Minibinder variants against a biotin carboxyl carrier protein

The surface covered by the starting minibinder lay mostly near the target's N-terminus, where an exposed strand ran beside a partly hydrophobic helix, and extended to loops further along the chain. The target was the biotin carboxyl carrier protein of acetyl-CoA carboxylase from Lactobacillaceae. All structures and binding effects here came from computation, not experiment.

Target sequence: MTLEEIQAIIRQINDSDIREINLDYQDIHLYLNKNENSHQTAGTVSQGSTPAKSEKPSEEAQPTEQTKNQSAESPKTEATTIKAPLVGVIYLKPSPDQPAYKKVGDHVSAGEVVCVIEAMKMMTEIKSKVAGTISKILVENEEVVEYDQPLFEVTK

Starting binder: GPLFFNATIEKKDDSPYDRILAASERARSEFRRLLGKNFGMSLRREVEPDGTYYNVNYEYPPPASESRDTVVEYMKRMLYASYEISRQ

Here is the predicted structure of the unmutated complex.
């Protein structure tokens, strides 16, 4: 999350009728209150107790975890697709005047940004989960896409 | 672990209830499409002498295969949806 995104979120909250926010995910705990008094009721876990079954187990840093040694990667690799993680509008370029993030024939590493999707007035970078070469781009710039819609094909 | 997110919105009175409900329903539809049937969202209204309070609650237990970064993105979407609901 960039500094600019954080600043925009804080500004939006300050300009809104939201008085209090409570967020809980794994080791992330965020509490914001615009005033000293709290009106949070029912459905919150702000009592410090943790009914939030945060069964951390699922978080073992897996992924990138490197994997490593991809030496086994795949010799048999056919195409793997990079899919939309949410419904929104795809942007293949950082701006109209700049070149696309990737084009057919470009190499991509795991974790590398390939495009951006706008949803709910927020821009999200879409990153490849695999390394390889972009073999096809399956969407157009500014296209509305569905969840899990293929965006790119990547071959190893 | 599950994601829990809660936002409390304070309004002067209950007059925006229909607009807040509609915005909440639109957000719920989008998140259900995005996150599937394990996503939960509720709106609770409390009318008090000093104002009307709306509590928007989101619950999402991500599958074990879903990355932490993706869940963090959903958190940002929920925050923005709460902002849009609060503007009604």
């Amino acid at each position: 999350m960039t500094l600019e995104e954080i600043q925009a979120i804080i500004r939006q909250i300050n300009d809104s009728d939201i008085r209090e926010i409570n967020l809980d995910y794994q080791d992330i705990h965020l509490y914001l209150n615009k005033n000293e008094n709290s009106h949070q009721t029912a459905g919150t876990v702000s009592q410090g107790s943790t009914p939030a079954k945060s069964e951390k187990p699922s978080e073992e840093a897996q992924p990138t975890e490197q994997t490593k040694n991809q030496s086994a990667e795949s010799p048999k690799t056919e195409a793997t697709t990079i899919k939309a993680p949410l419904v929104g509008v795809i942007y293949l370029k950082p701006s109209p005047d700049q070149p696309a993030y990737k084009k057919v024939g470009d190499h991509v590493s795991a974790g590398e940004v390939v495009c951006v999707i706008e949803a709910m007035k927020m821009m999200t970078e879409i990153k490849s989960k695999v390394a390889g070469t972009i073999s096809k781009i399956l969407v157009e710039n500014e296209e509305v896409v569905e969840y899990d819609q293929p965006l790119f094909e990547v071959t190893k | 672990g599950p994601l829990f997110f809660n936002a409390t919105i304070e309004k002067k009175d209950d007059s925006p209830y229909d607009r807040i409900l509609a915005a909440s329903e639109r957000a719920r539809s989008e998140f259900r499409r995005l996150l599937g049937k394990n996503f939960g969202m509720s709106l609770r209204r409390e009318v008090e002498p000093d104002g009307t309070y709306y509590n928007v609650n989101y619950e999402y237990p991500p599958p074990a295969s879903e990355s932490r970064d993706t869940v963090v993105e959903y958190m940002k979407r929920m925050l923005y949806a709460s902002y849009e609901i609060s503007r009604q």

The binder's first strand paired with the target backbone from Asp17 to Asp24, while its second helix covered target Ile9, Ile13, Leu23 and Tyr25. Each step made one mutation in the template, meaning the best design so far.

The first step, p.Pro61Lys, scored level with the template and was not kept. Neither side chain held a steady target contact from this binder loop, although the pose shifted.

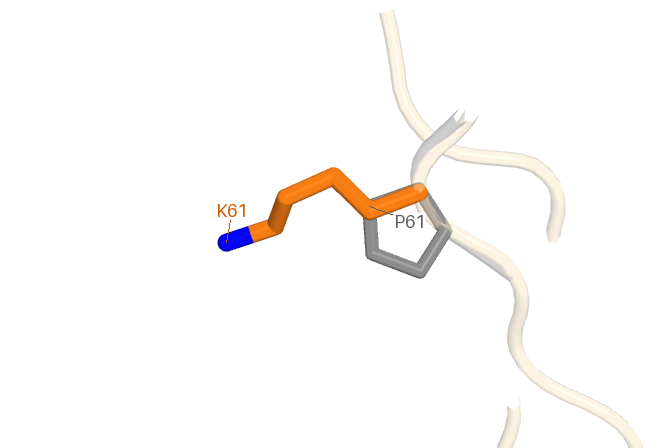
Close-up of p.Pro61Lys, old binder overlaid on the new pose, with the old side chain gray and the new orange; target residues, otherwise blue, are too distant to appear. Throughout, dashed lines are the polar contacts of just the one model drawn; the description keeps to bonds found in a majority of the models.

In the second helix, p.Val71Lys was predicted to be damaging. Valine had rested against target Tyr25, and a charged replacement probably suited that aromatic surface poorly. The variant could not be placed reliably, so its contacts were unknown.

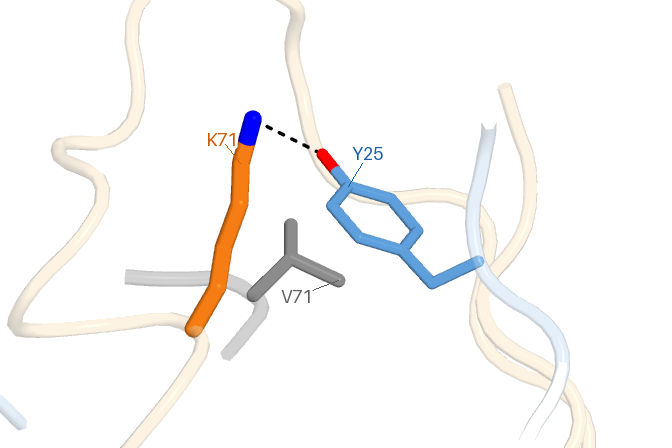
The p.Val71Lys site with target Tyr25.

The mutation p.Thr8Ile was predicted to be tolerated, without displacing the template. Both residues made backbone hydrogen bonds to target Arg19 and Glu20, a pairing that needs no threonine hydroxyl. Isoleucine also reached target Gln40, but the shifted pose lost contacts elsewhere.

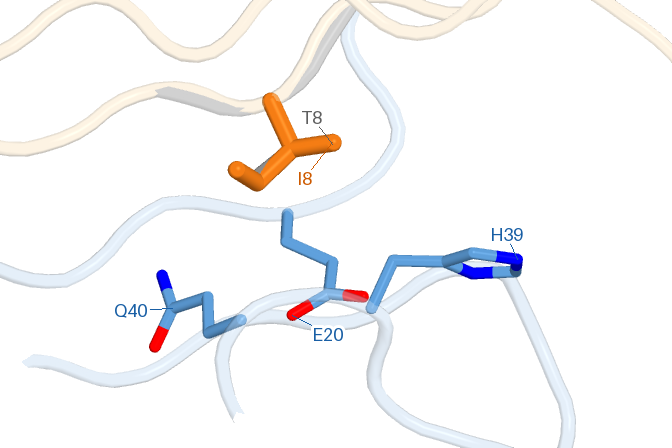
Overlay for p.Thr8Ile, with target Glu20, His39 and Gln40.

With p.Arg33His, in the first helix, the score hardly moved and the template stood. Histidine gave up arginine's contact with target Val87, suggesting that it had contributed little.

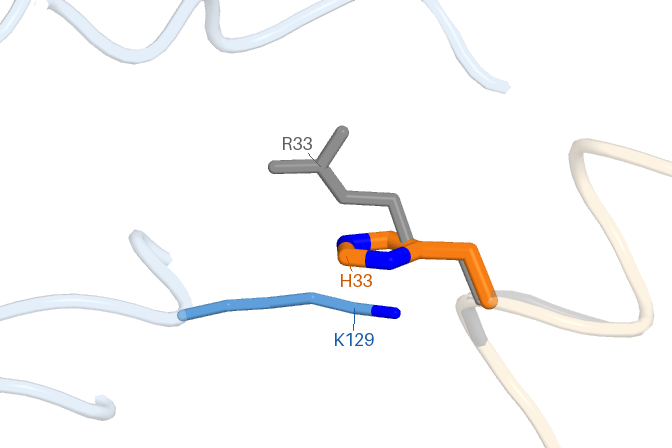
Overlay for p.Arg33His, with target Lys129.

Next, p.Glu59Ala scored far above the template and replaced it. Glutamate, on the third strand, had no stable partner, whereas alanine sat against target Gly88. The binder shifted, bringing its Pro2 and Phe4 onto target Val89, and Phe4 onto target Glu118, while its first helix lost contacts with target Leu86 and Met120. A small, uncharged side chain probably allowed a close approach to the glycine.

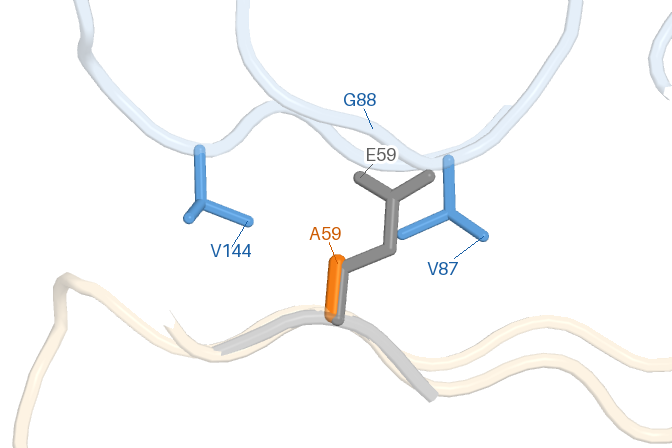
Overlay for p.Glu59Ala, with target Val87, Gly88 and Val144.

On that background, p.Phe5Ile was superior by the score and was carried forward. Phenylalanine had touched target Ile21 and Leu23; isoleucine kept only Leu23, which binder Leu79 now also reached. A beta-branched residue may have suited the pairing strand and let the second helix settle beside it.

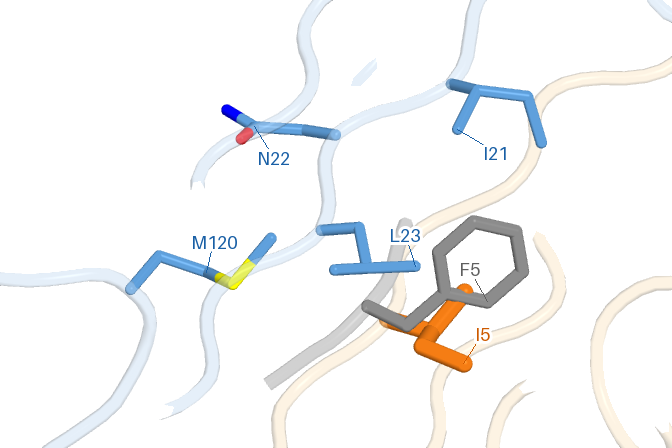
The p.Phe5Ile site with target Ile21, Asn22, Leu23 and Met120.

The neighbouring mutation p.Phe4Lys scored far below the template. Lysine preserved the backbone hydrogen bond to target Asp24 but lost the ring's packing against target Val89, Glu118, Ala119 and Met120. The pose moved, and the binder's second strand lost contacts with target Glu146 and Tyr147, as though the ring had anchored that arrangement.

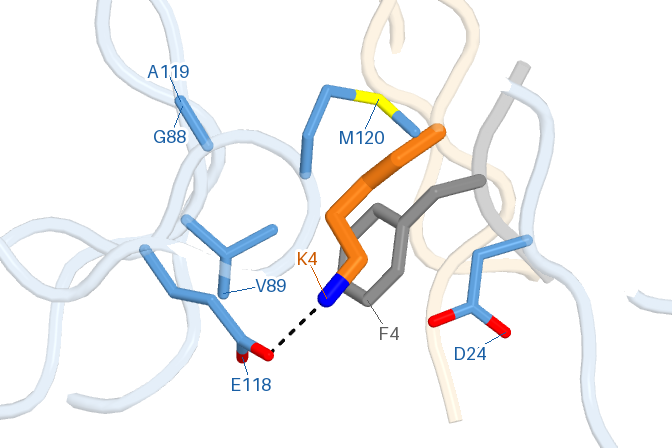
View of p.Phe4Lys, including target Asp24, Val89, Glu118 and Met120.

On the second strand, p.Arg44Leu made no appreciable difference to the score and was set aside. Both side chains lay against target Tyr147, so this contact apparently did not require a charge.

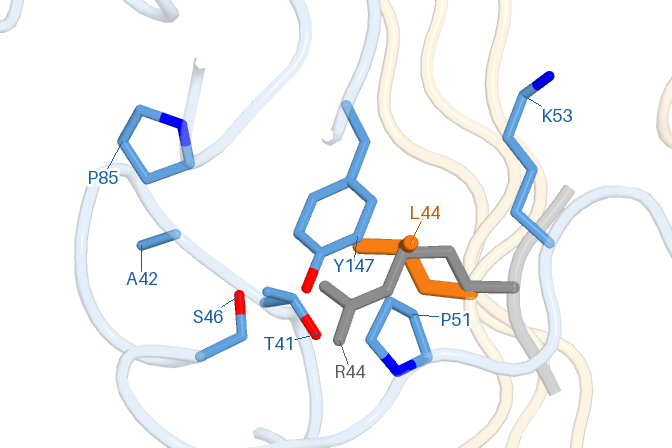
View of p.Arg44Leu, including target Pro85 and Tyr147.

The step p.Tyr80Arg was predicted to be tolerated and left the template unchanged. Tyrosine had leaned on target Gln12 from the second helix, while arginine only grazed it. The ring seemed dispensable in this pose.

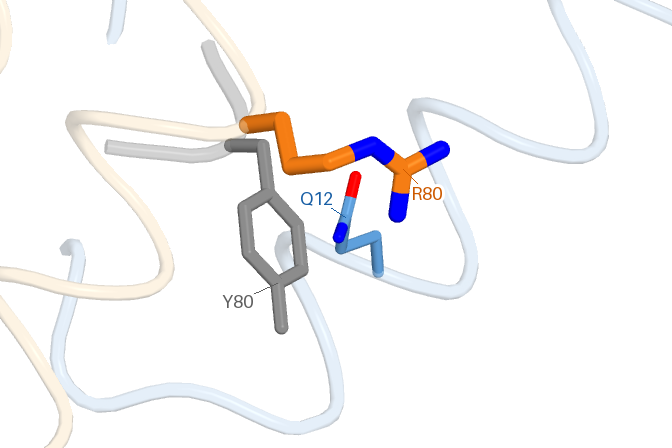
The p.Tyr80Arg site with target Gln12.

Back on the first strand, p.Phe4Arg was predicted to be severely damaging. Arginine kept the pairing with target Asp24 and hydrogen-bonded to the backbone of target Glu118, but the ring's packing vanished, as did second-strand contacts with target Glu146 and Tyr147. A polar bond appeared to be poor compensation for nonpolar burial.

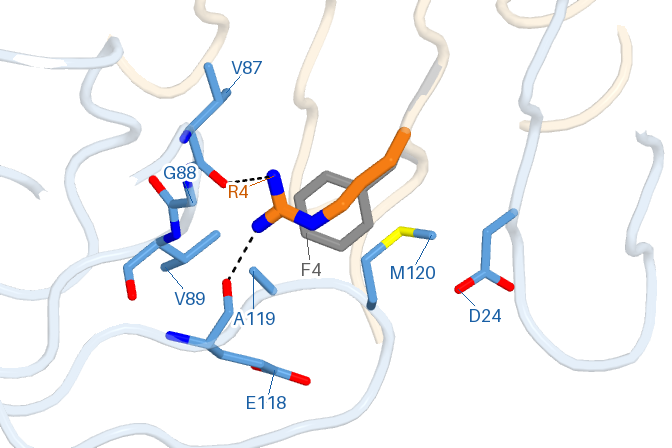
View of p.Phe4Arg, including target Asp24, Val89, Glu118 and Ala119.

The mutation p.Ala59Thr was inferior by the score. Threonine retained the contact with target Gly88 and added target Val144, yet binder Phe4 came off target Val89, and hydrogen bonds to target Glu146 and Tyr147 were lost. Even modest extra bulk may have wedged the surfaces apart.

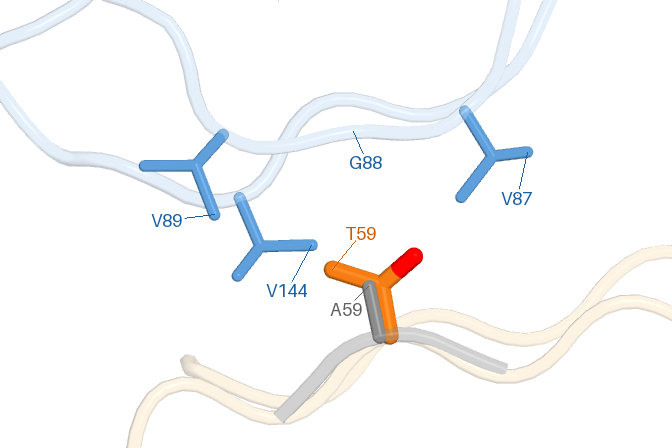
The p.Ala59Thr site with target Val87, Gly88, Val89 and Val144.

Then p.Met41Tyr scored below the template. The backbone hydrogen bond from this second-strand position to target Glu146 survived, but binder Ser42 lost its bond to target Tyr147, and binder Ala59 left target Gly88. The rigid ring probably disturbed the seating of the sheet.

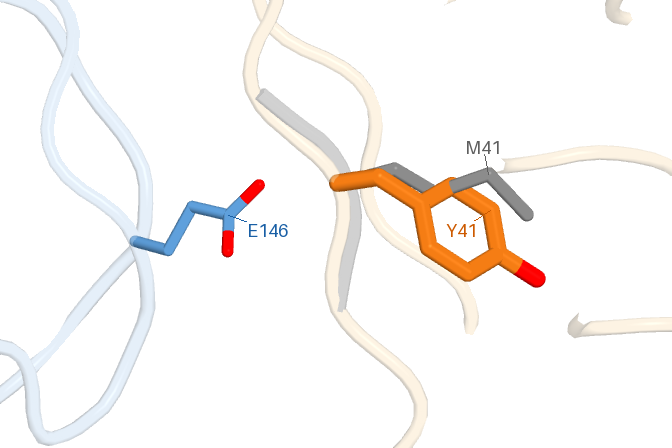
The p.Met41Tyr site with target Glu146.

In the second helix, p.Arg68Tyr scored on a par with the template and was not adopted. Arginine had formed a salt bridge to target Asp27 and a hydrogen bond to target Gln26. Tyrosine instead hydrogen-bonded to Asp27 and lay along the target from Tyr25 to Ile28, apparently an even trade.

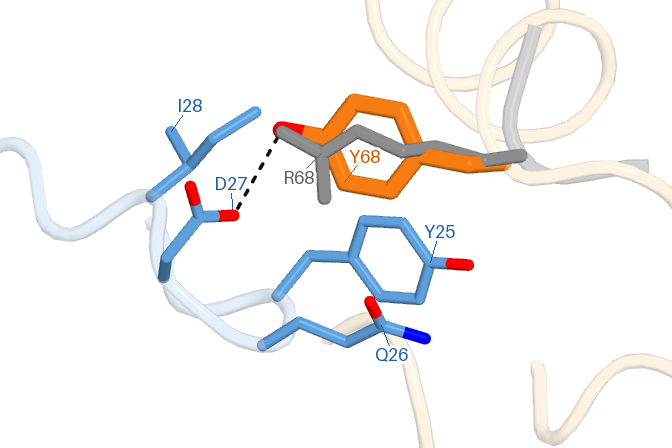
The p.Arg68Tyr site with target Tyr25, Gln26, Asp27 and Ile28.

Tried on the current template, p.Pro61Lys was predicted to be advantageous and was retained. Proline by now touched target Val89 and Val144; lysine kept Val89 and formed a salt bridge with target Glu142. The same mutation had been neutral in the first step, presumably because the loop had not yet come within reach of this acidic partner.

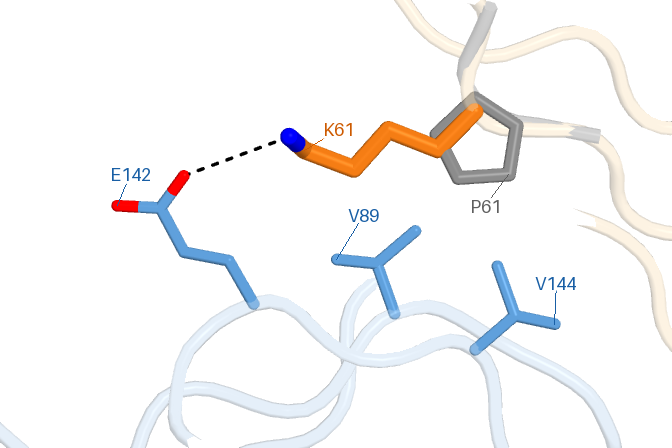
The p.Pro61Lys site with target Val89, Glu142 and Val144.

On the third strand, p.Asn55Arg left the score about where it was, and the template stayed. Asparagine had only brushed target His39 and Gln40. Arginine came near the like charge of target Lys53, with no evident penalty.

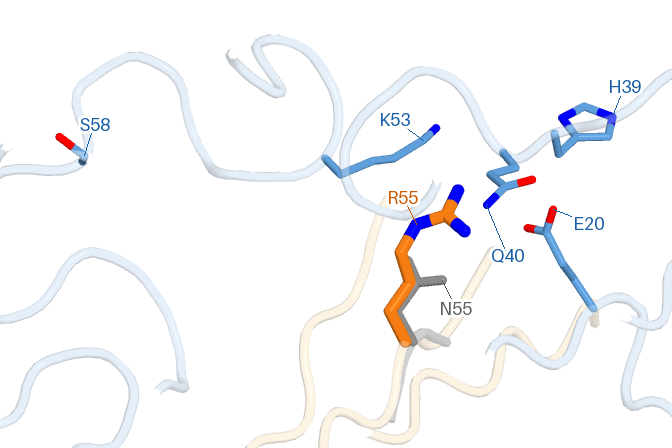
View of p.Asn55Arg, including target His39, Gln40 and Lys53.

The charge reversal p.Arg28Glu was inferior to the template by the score. Arginine had reached from the first helix to lie against target Glu146 in a salt bridge. Glutamate put a negative charge beside that carboxylate, likely turning attraction into repulsion, and binder Met41 lost its bond to the same residue.

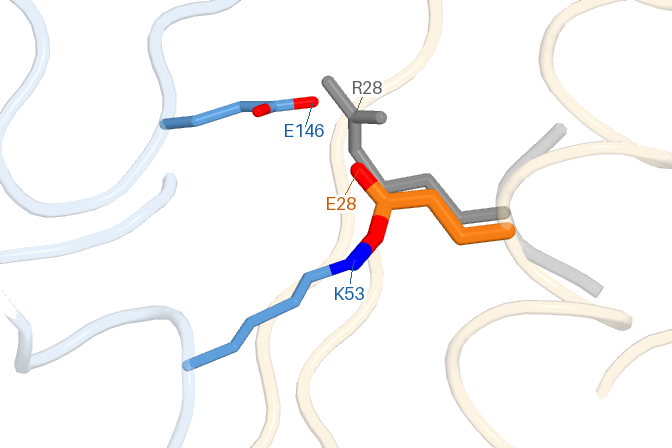
The p.Arg28Glu site with target Lys53 and Glu146.

The second-strand mutation p.Glu46Leu was predicted to be tolerated but was not taken forward. Glutamate had scarcely reached target His39 and leucine found no lasting partner, so little changed at the interface.

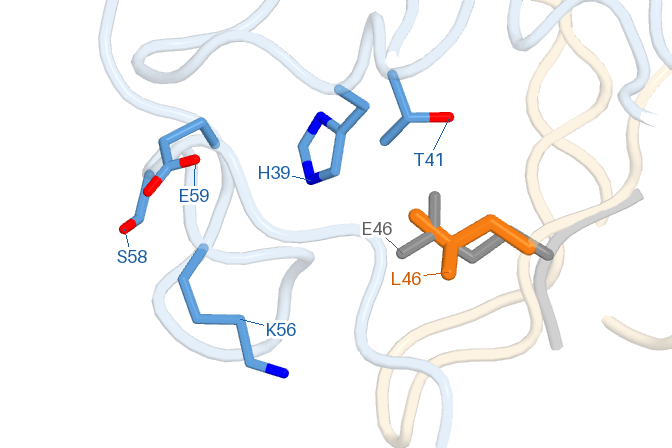
View of p.Glu46Leu, including target His39, Thr41 and Lys56.

Repeated with binder Lys61 in place, p.Phe4Arg scored far below the template. This time arginine stayed against target Glu118, Ala119 and Met120 and even formed a salt bridge with Glu118, but it still lost target Val89. As with the earlier replacements, a charged side chain seemed unable to stand in for the ring.

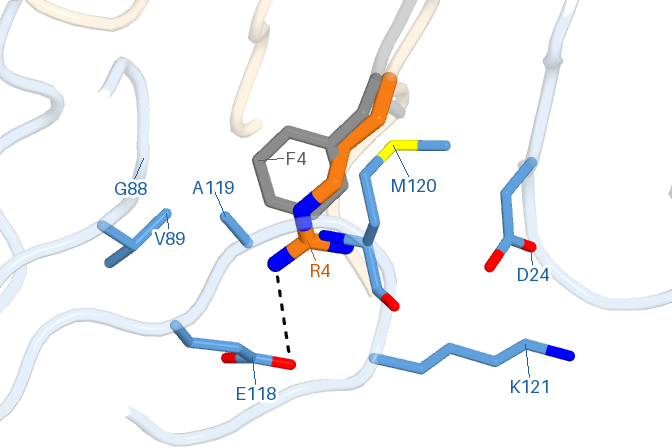
View of p.Phe4Arg, including target Val89, Glu118, Ala119 and Met120.

The best design overall combined p.Phe5Ile, p.Glu59Ala and p.Pro61Lys. It scored far above the start, and its interface was predicted with confidence.

Final binder: GPLFINATIEKKDDSPYDRILAASERARSEFRRLLGKNFGMSLRREVEPDGTYYNVNYAYKPPASESRDTVVEYMKRMLYASYEISRQ

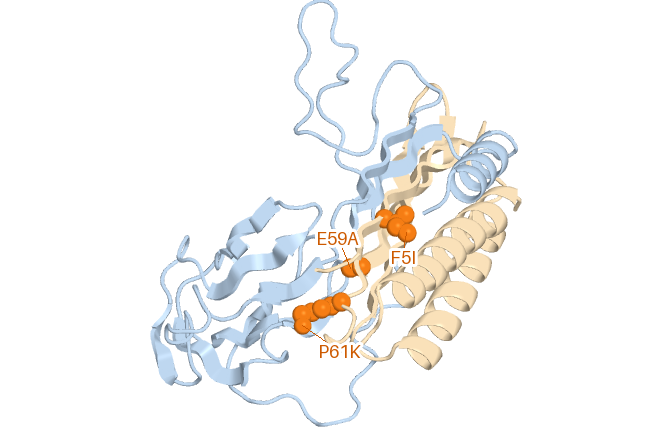
The whole final complex, target pale blue and binder pale orange, with side chains that differ from the start as orange spheres.

The predictions favored a binder whose first strand paired with the target from Asp17 to Asp24, carrying phenylalanine at position 4 against target Val89 and Glu118 to Met120, and isoleucine at position 5 against target Leu23. They preferred a small alanine at binder position 59, near target Gly88, and a nonpolar valine at 71, against target Tyr25. Positive charge was favored at binder positions 28 and 61, facing target Glu146 and Glu142, provided the pose brought the partners together. Binder positions 8, 33, 44, 46, 55, 68 and 80 accepted the replacements tried. The binder features to avoid, by these predictions, were positive charge at 4 or 71, glutamate or threonine at 59, tyrosine at 41, and an acidic residue at 28.